Target, the HisF subunit of imidazole glycerol phosphate synthase from Pseudomonadota: MQRLIARLDVKNGIVIKGIHLEGQRRIGAPVELAANYYAQGVDEVLFMDSVASLYGRSNLFDTITEACKQVFVPITIGGGLRSVEDVELALAAGADKVAVNSALVRTPELATQIATLYGRQCLVASIEAKRVASGWEAYISNGREPTGRDVLDWVRELERRGAGEILLTSVDQEGTQRGFDIELCEAVEKAVRIPIVASGGAGKVRHLSQLDQTVHLQGIAIASLLHYGKATVAELKSALSDAHARKWVGACSQ

Starting binder, a 118-residue nanobody: EVQLQESGGGLVQAGGSLRLSCAASGSISSLHRVGWYRQAPGKQREVVAVIRSFGRKRYVDSVKGRFTISRDNAKNTVYLQMNSLKPEDTAVYYCNVGYYYGYTLGEWGKGTLVTVSS

Structure prediction before any mutation:
């Protein structure tokens, strides 16, 4: 079954959406947006701290705590989590899963530490993939800094070390609204057995069906289509061949 | 896949108490989420309470302070203690769990009926 995930990139307490080359659009309050998408039937919510700063991290934990009062689907928090201690704080705030990128690149053993303490289902390995001559290279710092790691080798290592899920963001497609990097998604799907969440590039409902025609991923993370009001959760799920149907509601919705 | 069996429902007067149990056919210690849901006649199934990762409990506003969710991993059992019951709490109550590869809920059981008379 395929999960639809609302991705909320947060900077200084506000949900933002990057324009492909530069610039950012301010979208709205994170808790209000998450509650709206939850009411529409989204399967999970993903909050990403767009900057690894002390203020951003502090605001994001408070955001998670407030979101948990209204959002009863799984919540993932990512961005700037650097240690087991940071992961513990995120979980204590109410997150169900954590998404980690640069800290795994720096200290791959952290994957095993998190999986041992909290279970592999807690760790989402966040991969920012950019096309290079030999395939794809893993990036950090919101796609700005190369790591020298081949994406396919890196996702296999992360699976072996205990990651429970891959969040796969196409650096080349993110913010373009021209569609997913389907070749990348297919290559990673063949490389690992753990669930994959595709992210980056969707600008039309049909981009979801185009991806689904080639590769059957367990999750799809959507930002601009939801944030810009271009599609509802129901419309996006209709584009997937095996979309999860949430068969329960929150007490105050509908 | 873990199979779930709800029990403990019944007829109770307003203001009364009931304790629901949810026996699992396998280990629940590694499960991501456990929760109680309810469906009143003619309504959609709604969430009542969940235990999130790391043991944090959440309740919908309509039951907060009256209901308590808990789990006993050694017995593979989830509980819902319901106090100060109201006629509006009348519903079929279901438990469900989140699995490792499906961050979504498993199959729904038959549930247990709770009827609260005025």

The nanobody's CDR1 and CDR2 face the target's C68–P74 and E88–D96 stretches and the area around Y118. CDR3 reaches toward target G164 and P195, while the framework lies against target F72 and W248–A251. Residues are numbered sequentially along each chain, with no antibody scheme.

None of these binders has been made or assayed, and all structures and binding effects are computed. Each round mutates the baseline, the best design up to that point.

## Round 1: R56L

In CDR2, R56 hydrogen-bonds to the backbone of target A92 and rests on A93. With leucine there, the modelled interface improves, and R56L enters the baseline. L56 only grazes target A93 and G94, so added contact does not explain the gain. A compact nonpolar side chain may simply suit this alanine and glycine patch better than a charged one.

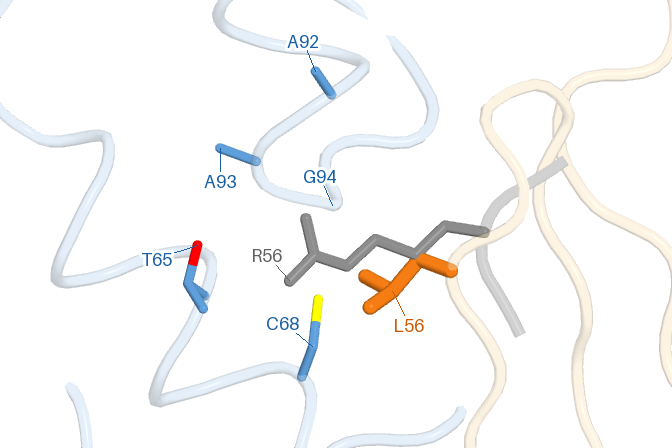
R56L near target A92, A93 and G94, with the old side chain in gray, the new one in orange and target residues in blue. Only one of the repeated predictions is pictured each time, with dashes for its possible hydrogen bonds; a bond that most other predictions lack is treated as absent in the text.

## Round 2: G98Y

G98, in CDR3, has no steady contact with the target. The tyrosine variant scores level with the baseline and is not kept. Y98 lies against target P74, and in a shifted pose CDR3 reaches target M1 and R3 while framework V60 leaves target A251. The gains and the loss may cancel.

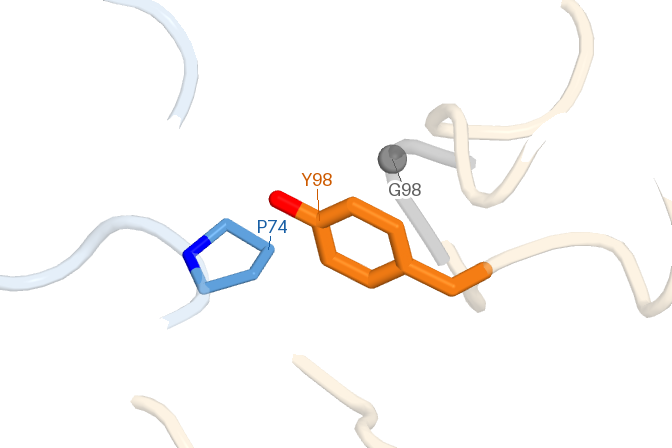
G98Y beside target P74, with the old binder laid onto the new pose.

## Round 3: F54L/L56D/Y100W

F54, in CDR2, sits against target E88, L91, A92 and Y118. L56 grazes target A93 and G94, and CDR3's Y100 brushes target Q121. Together, these mutations are expected to reduce affinity and are dropped. The pose shifts, L54 retains only target L91, and neither D56 nor W100 holds a steady contact. Thinner packing is a plausible cause, though no single mutation can be blamed.

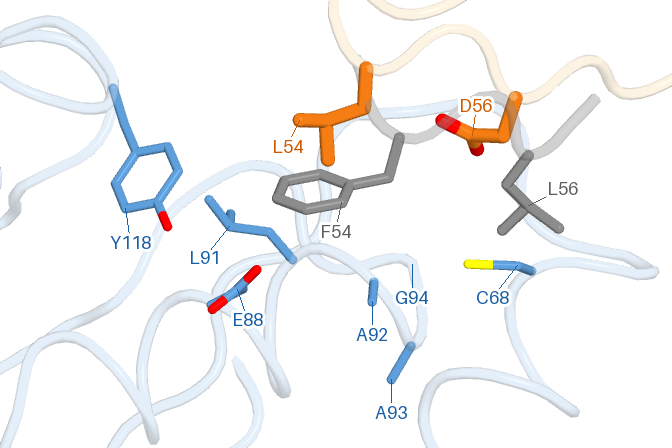
F54L and L56D near target E88, L91–G94 and Y118.

## Round 4: V50Y/F54M/Y103H

In CDR2, V50 rests on target F72 and F54 covers the patch around target L91, while CDR3's Y103 has no steady partner. The modelled interface deteriorates sharply, so the baseline stands. Y50 hardly meets target F72, M54 keeps only L91 and Y118, and H103 picks up R3. Binder R33 also loses target V73. Tyrosine may be too bulky at position 50, but it is not tested alone.

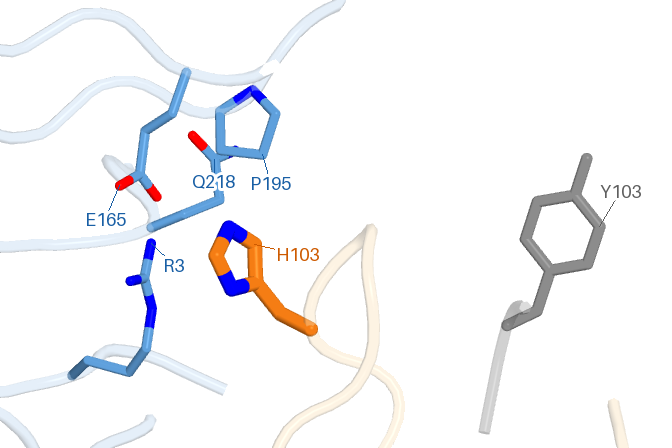
Y103H near target R3, E165 and P195, with the old binder laid onto the new pose.

## Round 5: Y100D

Y100 makes only glancing contact with target Q121. Aspartate here scores below the baseline and is set aside. D100 just brushes target K97, and such faint contacts explain little. One possibility is that a carboxylate pays to shed water without forming a salt bridge in return.

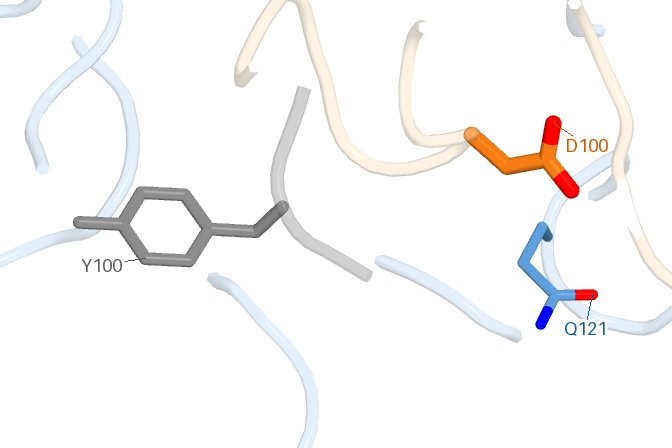
Y100D near target Q121, with the old binder laid onto the new pose.

## Round 6: L56E

L56 lightly touches target A93 and G94. Replacing it with glutamate is expected to reduce affinity, and leucine stays. E56 finds no steady partner, like D56 in round 3. This patch offers no positive side chain to pair with an acid, which probably favors an uncharged residue.

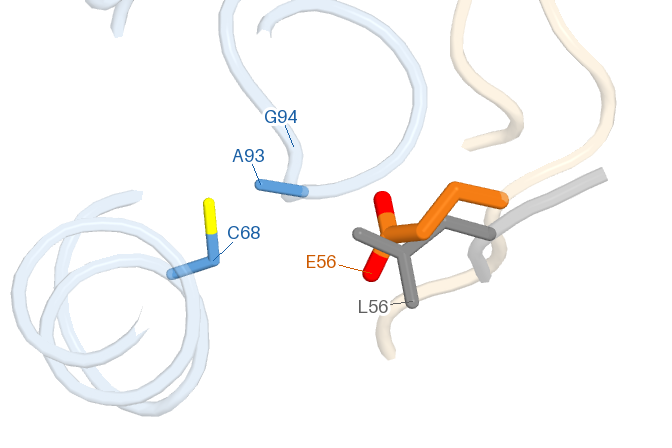
L56E near target C68, A93 and G94.

## Round 7: H32T/F54W/Y103D

H32, in CDR1, hydrogen-bonds to the backbone of target Y118. F54 lies on the target's L91 patch, and Y103 has no steady contact. The triple mutant scores below the baseline and is discarded. T32 hydrogen-bonds to target Q121, W54 meets L91 and D96, and D103 remains free. Binder V50 and R58 both lose target F72, and binder R52 loses G94. This loosening of CDR2 may account for the result, whichever mutation causes it.

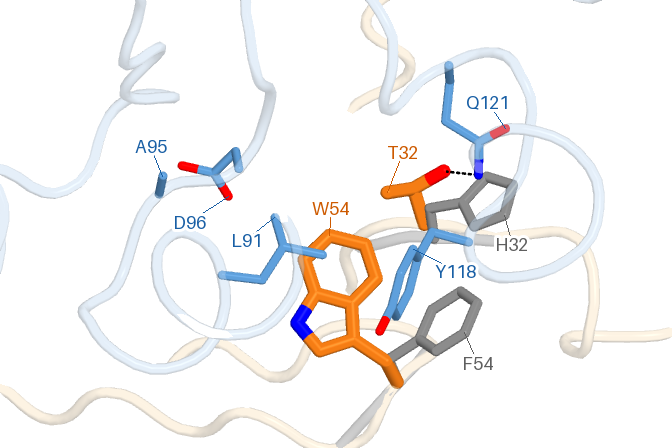
F54W and H32T near target L91, D96, Y118 and Q121, with the old binder laid onto the new pose.

## Round 8: R33Q

R33, in CDR1, hydrogen-bonds to the backbone of target F72 and lies along V73 and P74. The modelled interface deteriorates with glutamine, so the mutation is not kept. Q33 has no steady contact, and the pose shifts, bringing binder H32 to target D96. The shorter polar side chain likely replaces neither arginine's hydrogen bond nor its packing on this mostly nonpolar strip.

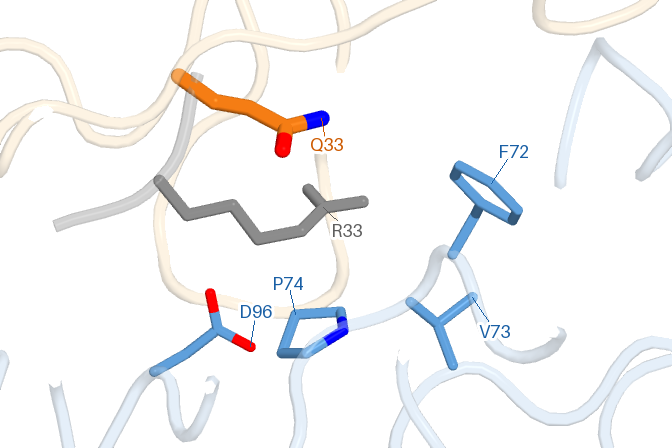
R33Q beside target F72, V73, P74 and D96.

## Round 9: Y59W

Y59, in CDR2, just reaches target F72. Tryptophan is expected to reduce affinity, leaving the baseline as it is. W59 touches F72 just as faintly, so the contacts do not explain the loss.

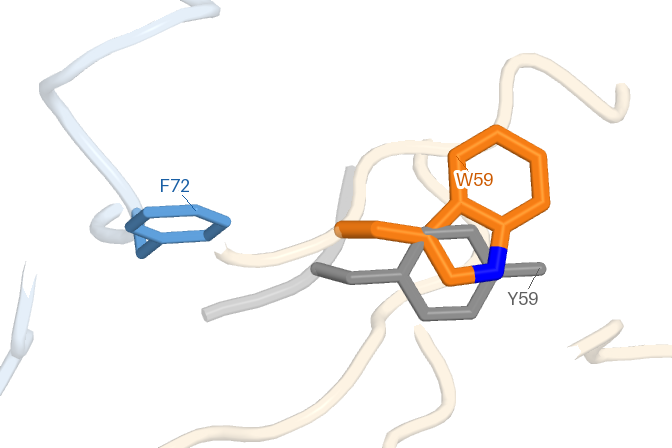
Y59W near target F72.

## Round 10: R58N

R58, in CDR2, lies against target C68 and F72. The asparagine variant scores above the baseline and replaces it. N58 keeps both contacts and adds a hydrogen bond to the backbone of target C68. The short amide seems well placed to reach the main chain, and removing a positive charge near target K69 may also help.

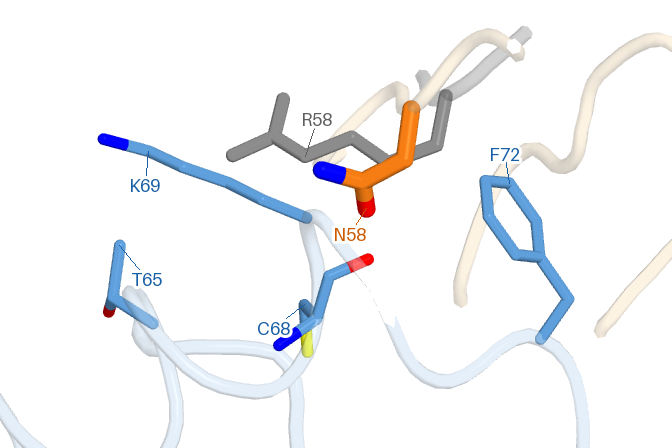
R58N among target T65, C68, K69 and F72.

## Round 11: S30R/S53P/F54L

Neither S30 in CDR1 nor S53 in CDR2 contacts the target steadily, while F54 touches target E88, L91, A92 and Y118. This combination is expected to enhance affinity, and all three mutations carry forward. R30 skims target L117 and Y118, P53 settles against D96, and L54 keeps E88 and L91. Binder R33 gains a hydrogen bond to the backbone of target V73, and CDR3 adds contacts with target R120 and G164.

Proline may steady the CDR2 turn, but the credit cannot be divided. F54L also appears in the lower-scoring variant of round 3, so its own effect is unknown.

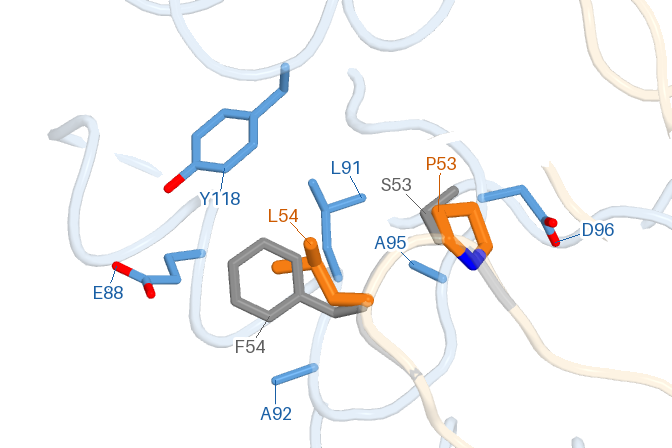
F54L and S53P near target E88, L91, A92 and D96.

## Round 12: L31D/R33F/G102L

In CDR1, L31 rests on target Y118, and R33 hydrogen-bonds to the backbone of target F72 and V73 and forms a salt bridge with D96. G102, in CDR3, grazes target P74. The variant scores far below the baseline and is dropped. D31 moves to target Q121, F33 touches only V73, and L102 brushes R3. Binder V47 also loses its backbone hydrogen bond to target V249, as does R52 to target C68. These scattered losses suggest a broadly weakened fit that cannot be traced to one mutation.

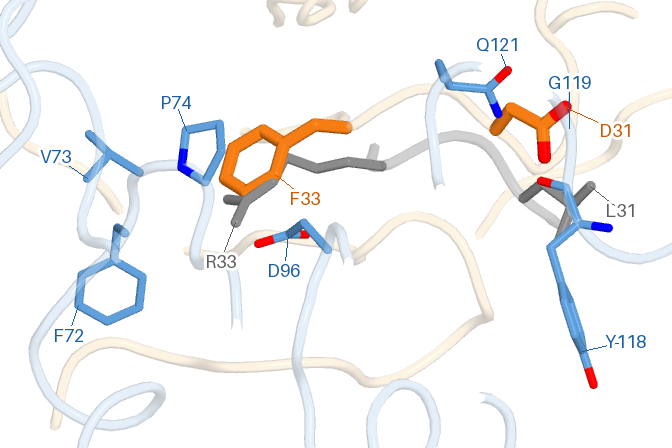
R33F and L31D near target F72–P74, D96, Y118 and Q121.

## Round 13: R52E

R52, in CDR2, hydrogen-bonds to the backbone of target C68 and V71, touches G94 and forms a salt bridge with D96. Glutamate is expected to reduce affinity greatly, and arginine stays. The variant cannot be placed on the target with confidence, so its contacts are unknown. The likely reason is that glutamate cannot donate hydrogen bonds to backbone carbonyls and would repel target D96.

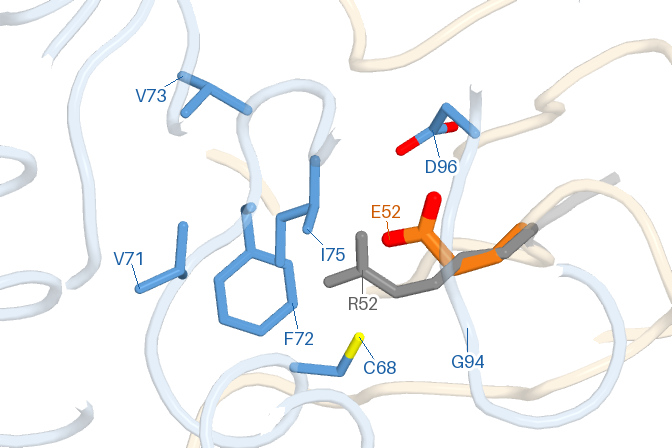
R52E near target C68, V71, G94 and D96, with the variant laid onto the earlier design's pose.

## Round 14: L31F/H32S/R33L

L31 touches target Y118, H32 now has no steady partner, and R33 bonds to target F72, V73 and D96. The modelled interface neither improves nor deteriorates appreciably, and the baseline is retained. F31 spans target L117 and Y118, S32 stays free, and L33 rests on P74. Binder R52 gains a hydrogen bond to the backbone of target V73, though both it and N58 lose theirs to target C68. New nonpolar packing may offset the lost polar bonds, making R33 replaceable in this combination.

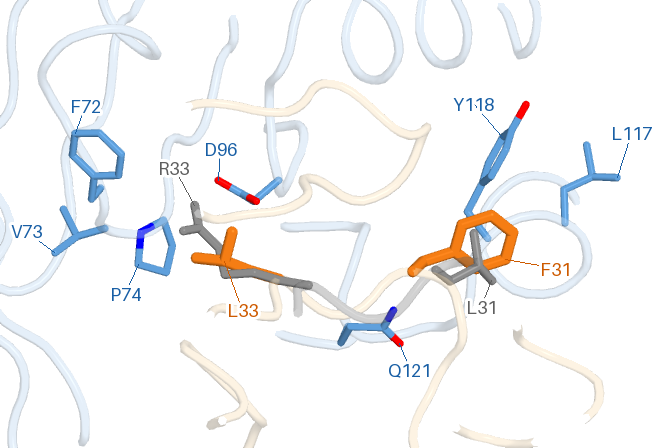
R33L and L31F near target F72–P74, D96, L117 and Y118.

## Round 15: L56V

L56 now sits against target C68 and G94. Valine scores about the same and is not adopted. V56 contacts target A92 and G94, and binder L54 picks up target Y118. Nonpolar character appears to matter more here than exact shape.

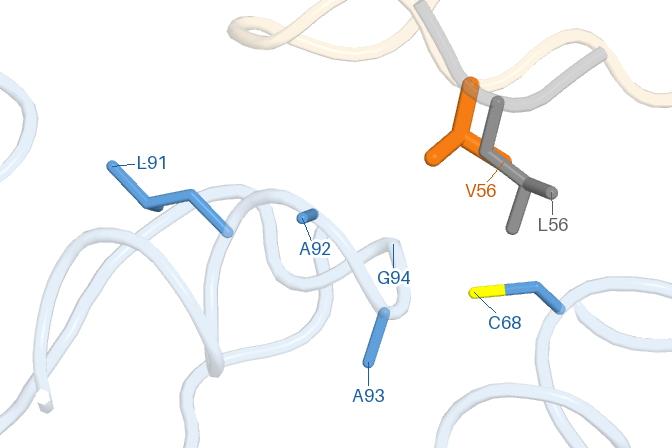
L56V near target C68, A92 and G94.

## Round 16: Y101I

Y101, in CDR3, hydrogen-bonds to the backbone of target G164 and lies against G164 and P195. Isoleucine is expected to leave affinity essentially unchanged, so tyrosine remains. I101 lacks the hydrogen bond but touches target R120, Q121, G164 and P195, while binder Y100 loses its packing on R120. Wider contact may make up for the missing bond.

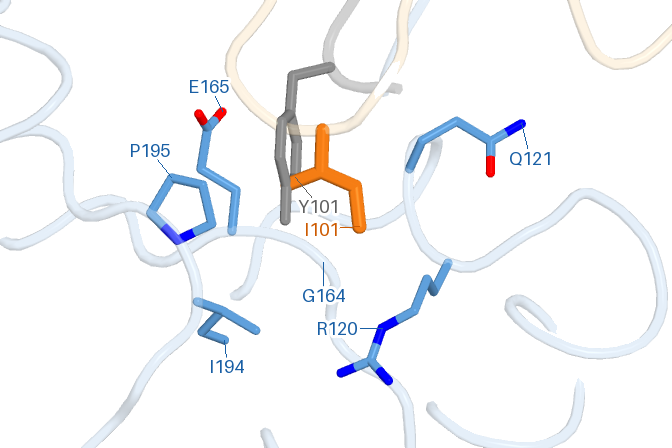
Y101I among target R120, Q121, G164 and P195.

## The resulting design

The best design is the round 11 baseline, S30R/S53P/F54L/R56L/R58N. It scores far above the starting nanobody, and its predicted interface is confident.

Final sequence: EVQLQESGGGLVQAGGSLRLSCAASGSISRLHRVGWYRQAPGKQREVVAVIRPLGLKNYVDSVKGRFTISRDNAKNTVYLQMNSLKPEDTAVYYCNVGYYYGYTLGEWGKGTLVTVSS

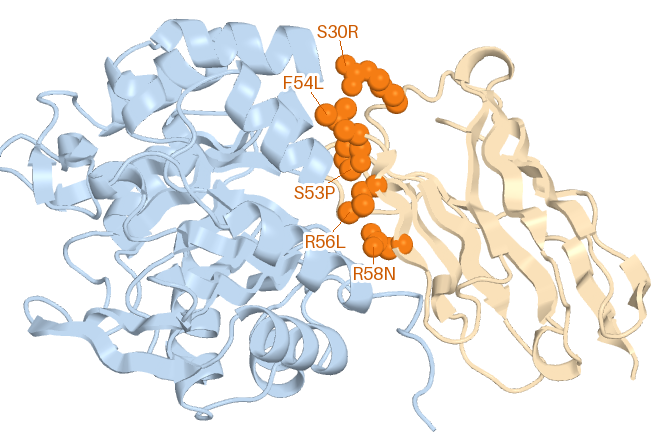
The final complex, with the target in pale blue, the binder in pale orange and side chains that differ from the start as orange spheres.

## What the target favors

The predictions favor a binder anchored through CDR2. Arginine at binder position 52 reaches the backbone of target C68 and V71 and pairs with D96. A short amide at 58 adds another bond to C68, and leucine or valine suits 56, beside target G94. R30, P53 and L54 are supported only as a set.

Binder position 33 favors arginine along target F72–P74, although leucine is tolerated alongside F31 and S32. Position 101 accepts tyrosine or isoleucine against target G164 and P195. Binder V47, V50 and V60 surround target F72, and framework Y37 and Q44–V47 hold target W248 and V249, though none of these is varied alone.

The predictions disfavor reversing the charge at 52 above all, and also acids at 56 or 100, glutamine at 33 and tryptophan at 59. Combinations that loosen the hold on target F72 also fare poorly, and extra contacts alone do not ensure a predicted gain.